Tuning a minibinder against an SRPBCC family protein

The target, an SRPBCC family protein from Actinomycetota (possibly one domain of it): MTRVRAERDASGSVAEAETVWYEPARWASWVEGFGHVVSIQGPWPQAGAEVIWQSRPGGRGRVTERVVSHEPGAGQELEVTDDSLTGRQTVRFEALADGVSVSVVLDYRLRRRLPAGALVDRLFIRRALADSLRRTLGRFAAELADR

The starting binder, 91 residues long: MVFDLSSIEEQKKFFKELAEYVDEEDFEDLAEIFDIIERIFDESGGKARLIAEQYKEGDDVVIILNAKGVSPEDVEELKEAIKKLLKKRKR

A model of the two together, with the target as the first chain:
Amino acid sequence: MTRVRAERDASGSVAEAETVWYEPARWASWVEGFGHVVSIQGPWPQAGAEVIWQSRPGGRGRVTERVVSHEPGAGQELEVTDDSLTGRQTVRFEALADGVSVSVVLDYRLRRRLPAGALVDRLFIRRALADSLRRTLGRFAAELADR
Amino acid sequence: MVFDLSSIEEQKKFFKELAEYVDEEDFEDLAEIFDIIERIFDESGGKARLIAEQYKEGDDVVIILNAKGVSPEDVEELKEAIKKLLKKRKR
């Protein structure tokens, strides 16, 4: 398992951030590489729900997100699978004096086995994922500001 | 060998050389070094200068860091992370 994380301070309350984060109609505005929703089954964003979405070409392919847990006012934990990886993604929301802190942790494993001596490739893939999370959180903060 | 770590291509070469002394179980120690370097450049707004010079001395690998625009604390953190990684190859 390899871990990446990102966090971002944004305007608004925890409740406002959660509304934007869990609203599928808004994902095209801030989720990097988002194409369209394929299906939503179960009581999204509650535990047991599943979202499948399609990324734009050259991206993640078909992304499956299954809700492991959801704590209103605190965050959500997903099992995530796409073309490249499988893992656990956790979002947390924390109130600040004048805003909200949003943090994401992704614990993942690459689906394709890398050859021996490919540690540098794995390292730079990890960087690319962390950069993608940071960009997504930046767009999320902008979306939240324009709410 | 001399690596200007402000360049992504030079970072790749630097980490390629470091990876020759470690195996898969040391990945998190490599990632720590990488994260410290990334933080240094992010915090500096691109103004930091960081040069790594690597050479062999007998069976040991020596790495010398030349830093400008980087806090002494960040330089020491980077040195300790590299030292930690290289100590494991003597197991």
């Amino acid at each position: 398992m390899t871990r990446v994380r990102a966090e971002r301070d944004a305007s608004g309350s925890v409740a406002e951030a959660e509304t934007v984060w869990y609203e599928p109609a808004r994902w095209a505005s801030w989720v990097e590489g988002f194409g369209h929703v394929v299906s939503i089954q179960g009581p999204w964003p509650q535990a047991g729900a599943e979202v499948i979405w399609q990324s734009r070409p050259g991206g993640r392919g078909r992304v499956t997100e299954r809700v492991v847990s959801h704590e209103p006012g605190a965050g959500q934990e997903l099992e995530v699978t796409d073309d490249s990886l499988t893992g656990r993604q956790t979002v947390r929301f924390e109130a600040l004096a004048d805003g909200v802190s949003v943090s994401v942790v992704l614990d993942y494993r690459l689906r394709r086995r890398l050859p021996a001596g490919a540690l540098v490739d794995r390292l730079f893939i990890r960087r690319a994922l962390a950069d993608s999370l940071r960009r997504t959180l930046g767009r999320f903060a902008a979306e939240l500001a324009d709410r | 060998m001399v690596f200007d770590l402000s360049s992504i291509e030079e970072q790749k070469k630097f980490f390629k050389e470091l990876a020759e002394y470690v195996d898969e179980e040391d990945f998190e120690d490599l990632a720590e070094i990488f994260d410290i370097i990334e933080r240094i450049f992010d915090e500096s707004g691109g103004k930091a200068r960081l040069i790594a010079e690597q050479y062999k001395e007998g069976d040991d690998v020596v790495i010398i860091l030349n830093a400008k625009g980087v806090s002494p604390e960040d330089v020491e953190e980077l040195k300790e992370a590299i030292k930690k990684l290289l100590k494991k190859r003597k197991r």

The site is a helical stretch of the target where hydrophobic L119, V120, L123 and F124 lie beside positively charged R122, R126 and R127. The binder faces it with helix 1, helix 2 and the loop between them. Mutations are always in the binder, and residues numbered above 91 always belong to the target. All structures and binding effects here are computed predictions, not laboratory measurements. Each round starts from the parent sequence, the best design so far.

1. Problem: F15 in helix 1 rests against L123, and A31 in helix 2 against R126. What does F15E/A31W do? Solution: The variant scores far below the parent sequence, and no reliable binding pose emerges. A charge beside leucine and a bulky ring in alanine's place could each be responsible.

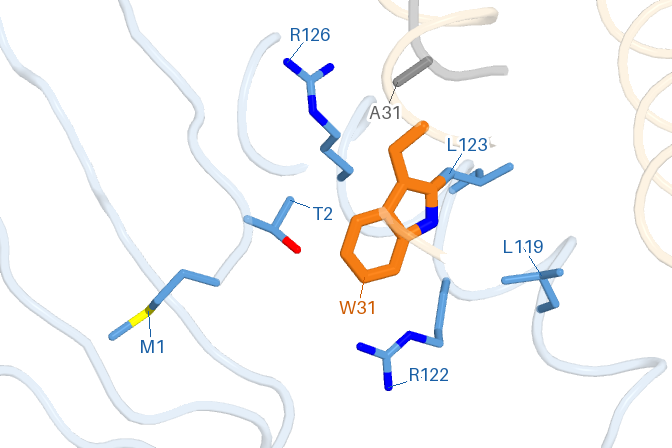
A31W is shown near target T2, L123 and R126, with the old side chain gray, the new one orange and target residues blue. Throughout, dashed lines are the polar contacts of just the one model drawn; the text follows the consensus of the predictions, so the two can differ.

2. Problem: In helix 2, F27 touches target T2, L119, R122, L123 and R126, while F34 touches L123, F124 and R127. How does F27M/F34L fare? Solution: It is predicted to bind more weakly. L34 keeps the same partners, but M27 loses target T2 and R126, and binder A31 and D35 also let go of R126. The ring at 27 may help organize this corner.

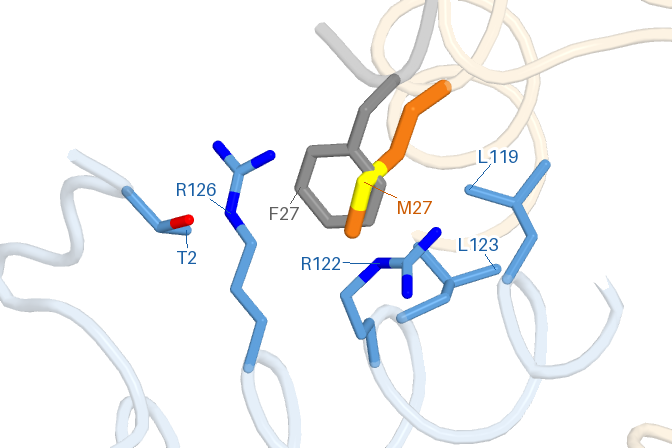
F27M is shown among target T2, L119, R122, L123 and R126.

3. Problem: K12 in helix 1 lies on F124, A31 on R126, and F34 on L123, F124 and R127. What follows from K12L/A31E/F34W? Solution: It underperforms badly in silico. The complex cannot be modelled with confidence, so no contacts reveal which mutation matters.

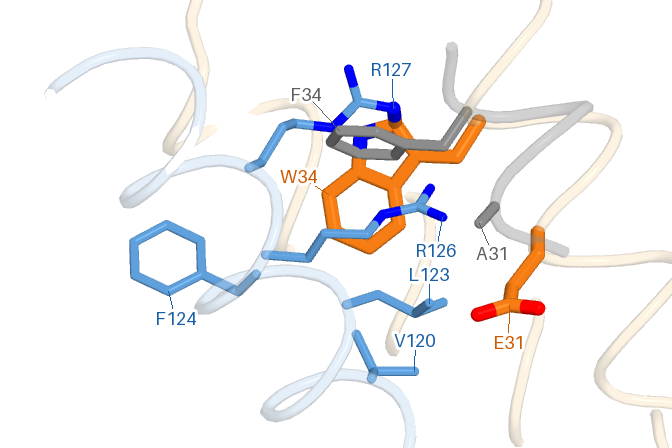
F34W and A31E appear with target L123, F124, R126 and R127.

4. Problem: A31 touches R126, and E38 in helix 2 forms a salt bridge with R127. What about A31E/E38Y? Solution: Predicted binding is much weaker. E31 meets L123 and pairs with R126, while Y38 lies on R127 and hydrogen-bonds to D131 and R134. However, binder F27 loses R126 and binder L30 loses L119, suggesting that the new polar contacts come at the cost of more valuable packing.

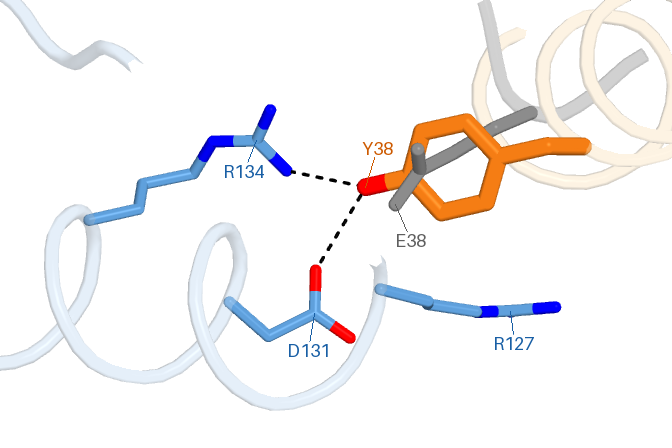
E38Y is drawn with target R127, D131 and R134.

5. Problem: Q11 in helix 1 has no lasting target contact, E24 in the loop pairs with R122, and F27 sits amid L119, L123 and their neighbours. How does Q11W/E24Q/F27W compare? Solution: It scores far below the parent sequence, with no dependable pose. Tryptophan may be too large for position 27, though its effect is not isolated.

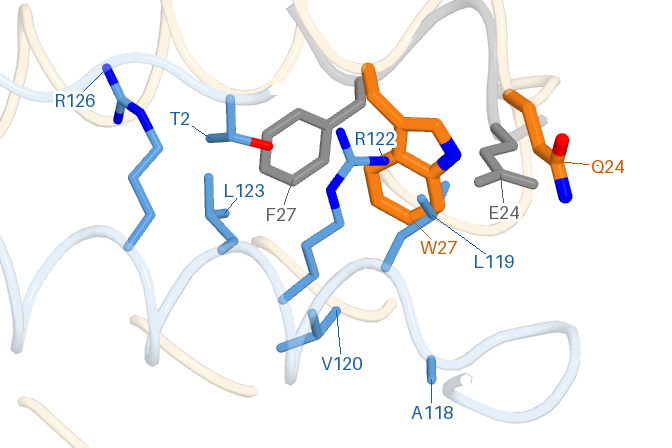
F27W and E24Q are overlaid on the parent's pose near target L119, R122, L123 and R126.

6. Problem: E24 pairs with R122, and E28 in helix 2 grazes target M1 and T2. What happens when E24D/E28D shortens both acids? Solution: Predicted binding is about the same, and the parent sequence stays. D24 only brushes L119 and R122, and D28 has no steady partner, so the salt bridge at 24 seems dispensable.

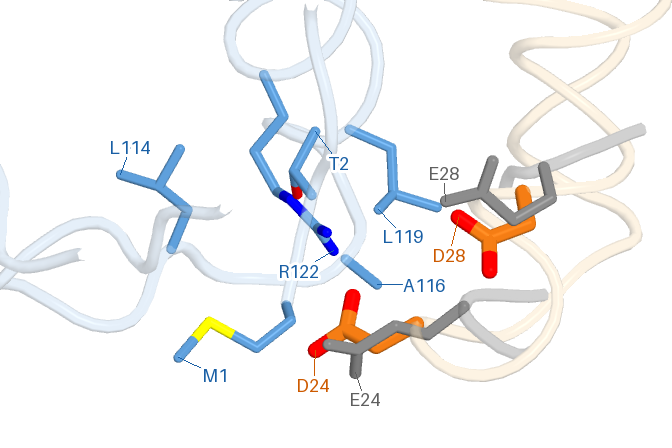
E24D and E28D appear with target M1, T2, L119 and R122.

7. Problem: K12 touches F124, and D35 in helix 2 forms a salt bridge with R126. What does K12W/D35E bring? Solution: The variant is predicted to bind far more weakly. Yet W12 reaches V120 and F124, E35 keeps the bridge, and binder F15 and E28 gain V120 and R126 respectively. Only the contact between A31 and R126 disappears, so the contacts do not readily explain the drop.

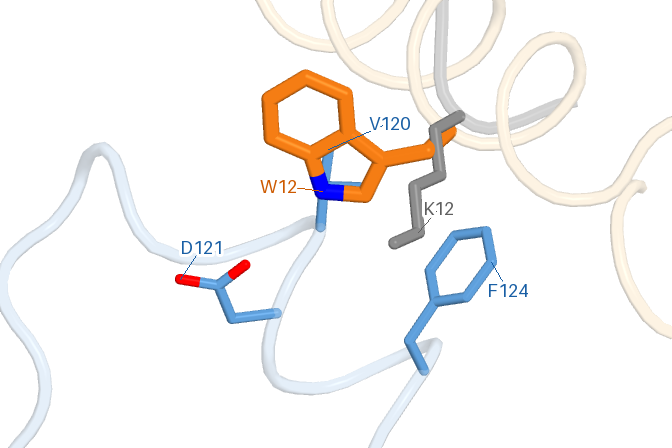
K12W is shown with target V120, D121 and F124.

8. Problem: In helix 1, I8 skims F124 and F15 rests on L123. How does I8V/F15V do? Solution: It scores about level with the parent sequence and is not kept. V8 grazes R127 and V15 still meets L123, suggesting that a smaller hydrophobic residue can serve at 15.

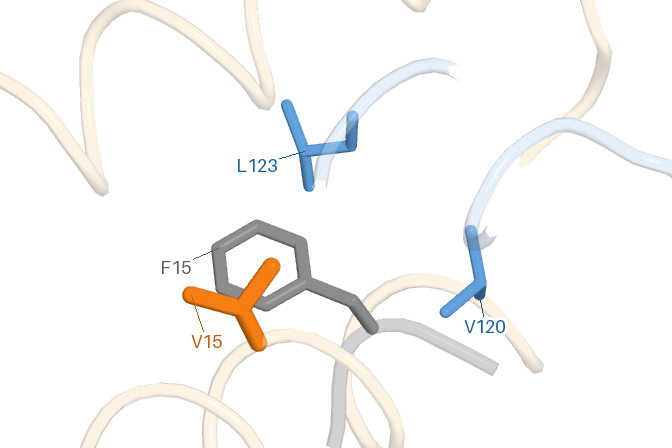
F15V is drawn with target V120 and L123.

9. Problem: A19 in helix 1 has no steady partner, E24 pairs with R122, and A31 touches R126. What comes of A19H/E24P/A31D? Solution: It underperforms severely in silico and finds no convincing pose. Every variant replacing A31 has fared similarly, hinting at a need for a small side chain, although each carries other mutations.

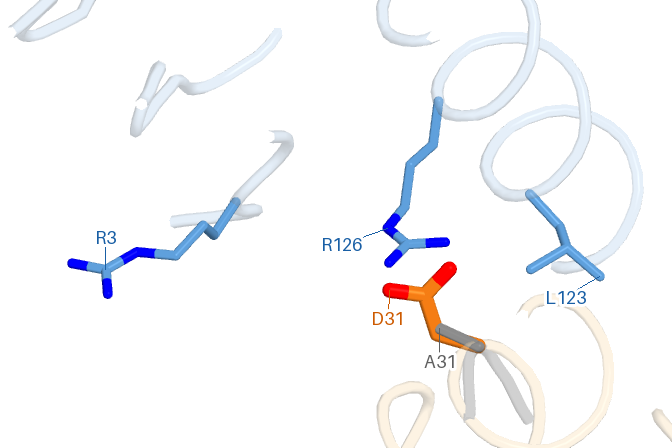
A31D is overlaid on the parent's pose near target R3, L123 and R126.

10. Problem: V22 in the loop grazes L119, which F27 also contacts, along with target T2, R122, L123 and R126. What does V22I/F27L do? Solution: It scores far below the parent sequence, and its placement on the target is uncertain. Leucine may be a poor substitute for the broad, flat ring.

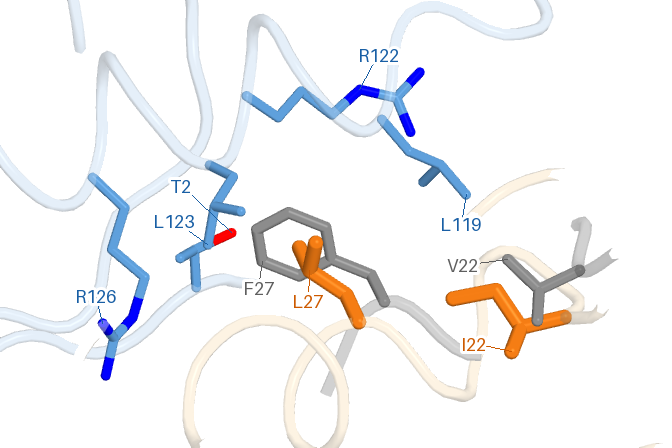
F27L and V22I appear with target T2, L119, R122, L123 and R126.

11. Problem: E24 and E38 pair with R122 and R127 respectively, and F34 covers L123, F124 and R127. How does E24Q/F34V/E38W fare? Solution: Predicted binding hardly changes, and the parent sequence stays. Both salt bridges vanish, V34 loses F124 and binder K16 loses V120. Meanwhile W38 lies along R127, D131 and R134, and F15 gains F124, so the changes may offset one another.

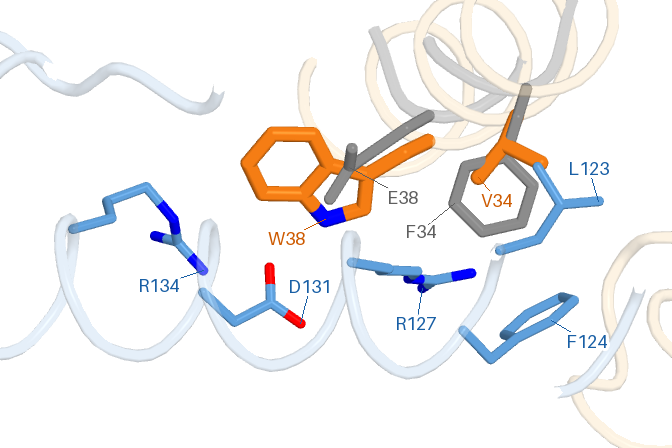
E38W and F34V are shown with target L123, F124, R127, D131 and R134.

12. Problem: Q11 lacks a steady partner, and F34 covers L123, F124 and R127. What about Q11D/F34M? Solution: It is predicted to bind more tightly and becomes the parent sequence. D11 only skims F124, M34 keeps the ring's partners, and F15 gains F124. Flexible methionine may let the hydrophobic surfaces settle together, though the two mutations are not separated here.

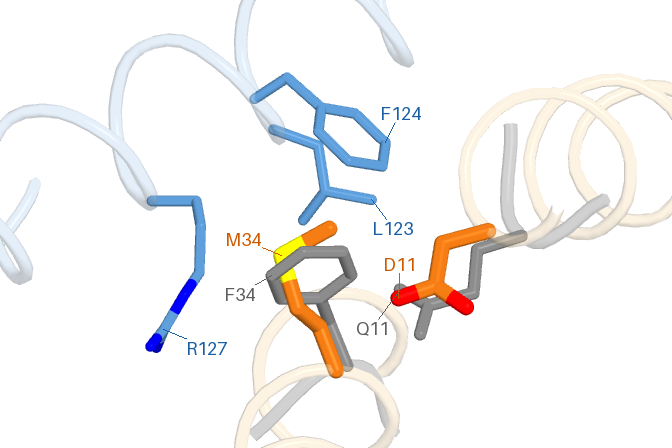
F34M and Q11D are drawn with target L123, F124 and R127.

13. Problem: K16 and A19 in helix 1 now both touch V120 lightly. What does K16M/A19G change? Solution: The variant roughly ties in silico and is set aside. M16 grazes V120 and F124, and G19 grazes V120, contacts probably too marginal to matter.

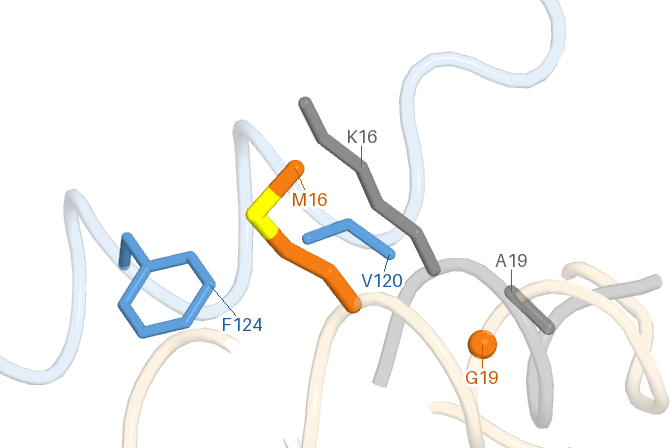
K16M and A19G appear with target V120 and F124.

14. Problem: D11 skims F124, and E38 now sits near D131, another acid. How does D11Q/E38A compare? Solution: It outperforms the parent sequence in silico and replaces it. The restored Q11 hydrogen-bonds to R127, which A38 lightly touches. That bond, relief of repulsion from D131, or both could explain the gain.

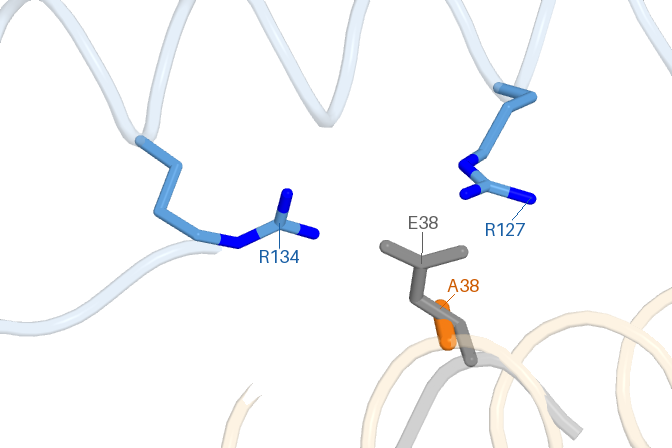
E38A is shown with target R127 and R134.

15. Problem: A19 grazes V120, L30 in helix 2 rests on L119 and L123, and A38 grazes R127. What follows from A19T/L30E/A38G? Solution: Predicted binding is far weaker. T19 meets L119, E30 retains only L123, and G38 has no lasting contact; elsewhere, K16 loses V120 and E24 loses R122. A charge against the hydrophobic patch is probably costly, and glycine may loosen the helix.

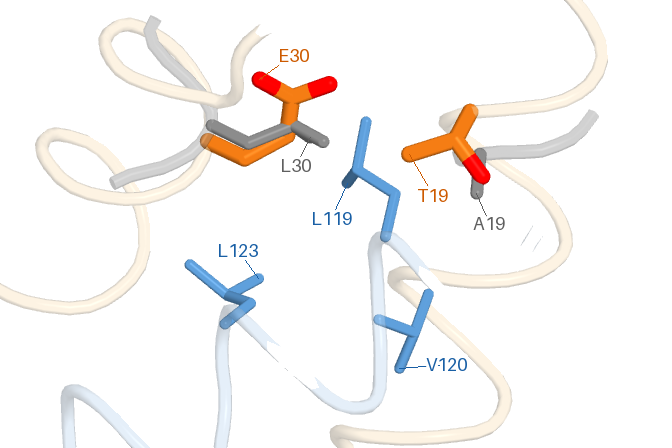
L30E and A19T are drawn with target L119, V120 and L123.

16. Problem: K16 lies against V120 in this parent, while D42 in helix 2 and A67 in strand 3 have no steady target contact. What does K16A/D42N/A67G do? Solution: It scores above the parent sequence and is carried forward. A16 only brushes V120, G67 stays out of contact, and N42 settles against R134. This may usefully extend the interface, but no single mutation can take the credit.

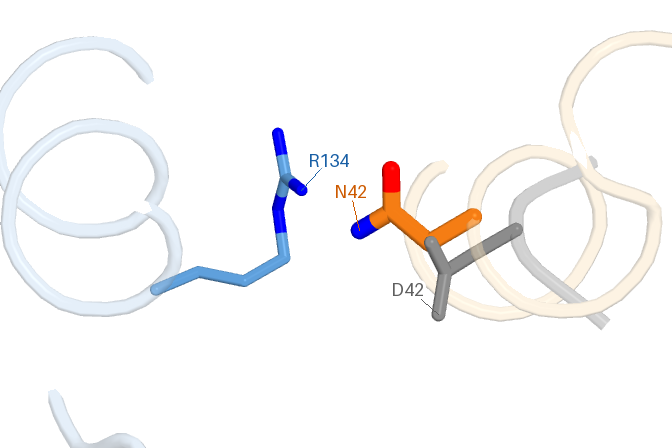
D42N is shown with target R134.

17. Problem: E24 pairs with R122, and F27 still touches target T2, L119, R122, L123 and R126. How does E24H/F27L fare? Solution: It is predicted to bind more weakly. H24 merely skims A116 and L119, and L27 loses target T2 and R126. Since rounds 6 and 11 tolerate losing the salt bridge, the missing ring is the likelier cause.

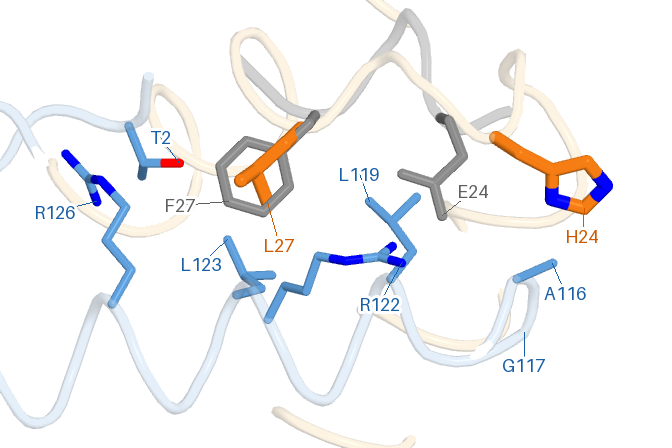
F27L and E24H appear with target T2, A116, L119, R122, L123 and R126.

The best design overall comes from round 16. It carries K16A/F34M/E38A/D42N/A67G, has a confidently modelled interface, and is predicted to bind far more tightly than the starting binder.

Its sequence: MVFDLSSIEEQKKFFAELAEYVDEEDFEDLAEIMDIIARIFNESGGKARLIAEQYKEGDDVVIILNGKGVSPEDVEELKEAIKKLLKKRKR

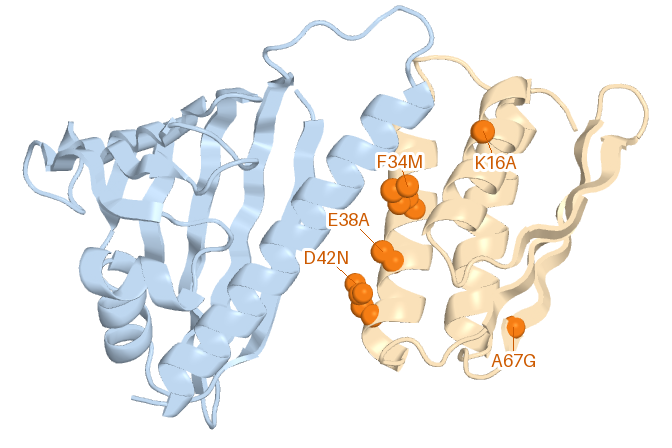
The final complex shows the target in pale blue, the binder in pale orange, and side chains that differ from the start as orange spheres.

The predictions favor a binder that covers target L119, L123 and F124 with hydrophobic side chains at 15, 27, 30 and 34. Phenylalanine is preferred at 27, where every variant with methionine, leucine or tryptophan underperforms, albeit alongside other mutations. Leucine suits 30, methionine suits 34, and 15 accepts phenylalanine or valine.

Around this core, the favored design engages the target's arginines: A31 and acidic D35 meet R126, Q11 and small, neutral A38 meet R127, and N42 reaches R134. Binder Q11 and K12 also border F124, while the bridge from E24 to R122 appears optional. The predictions argue against acids at 15 or 30, anything larger than alanine at 31, and large hydrophobic replacements at 12, though all of this evidence comes from combined mutations. They also discourage adding polar contacts at the expense of the central packing.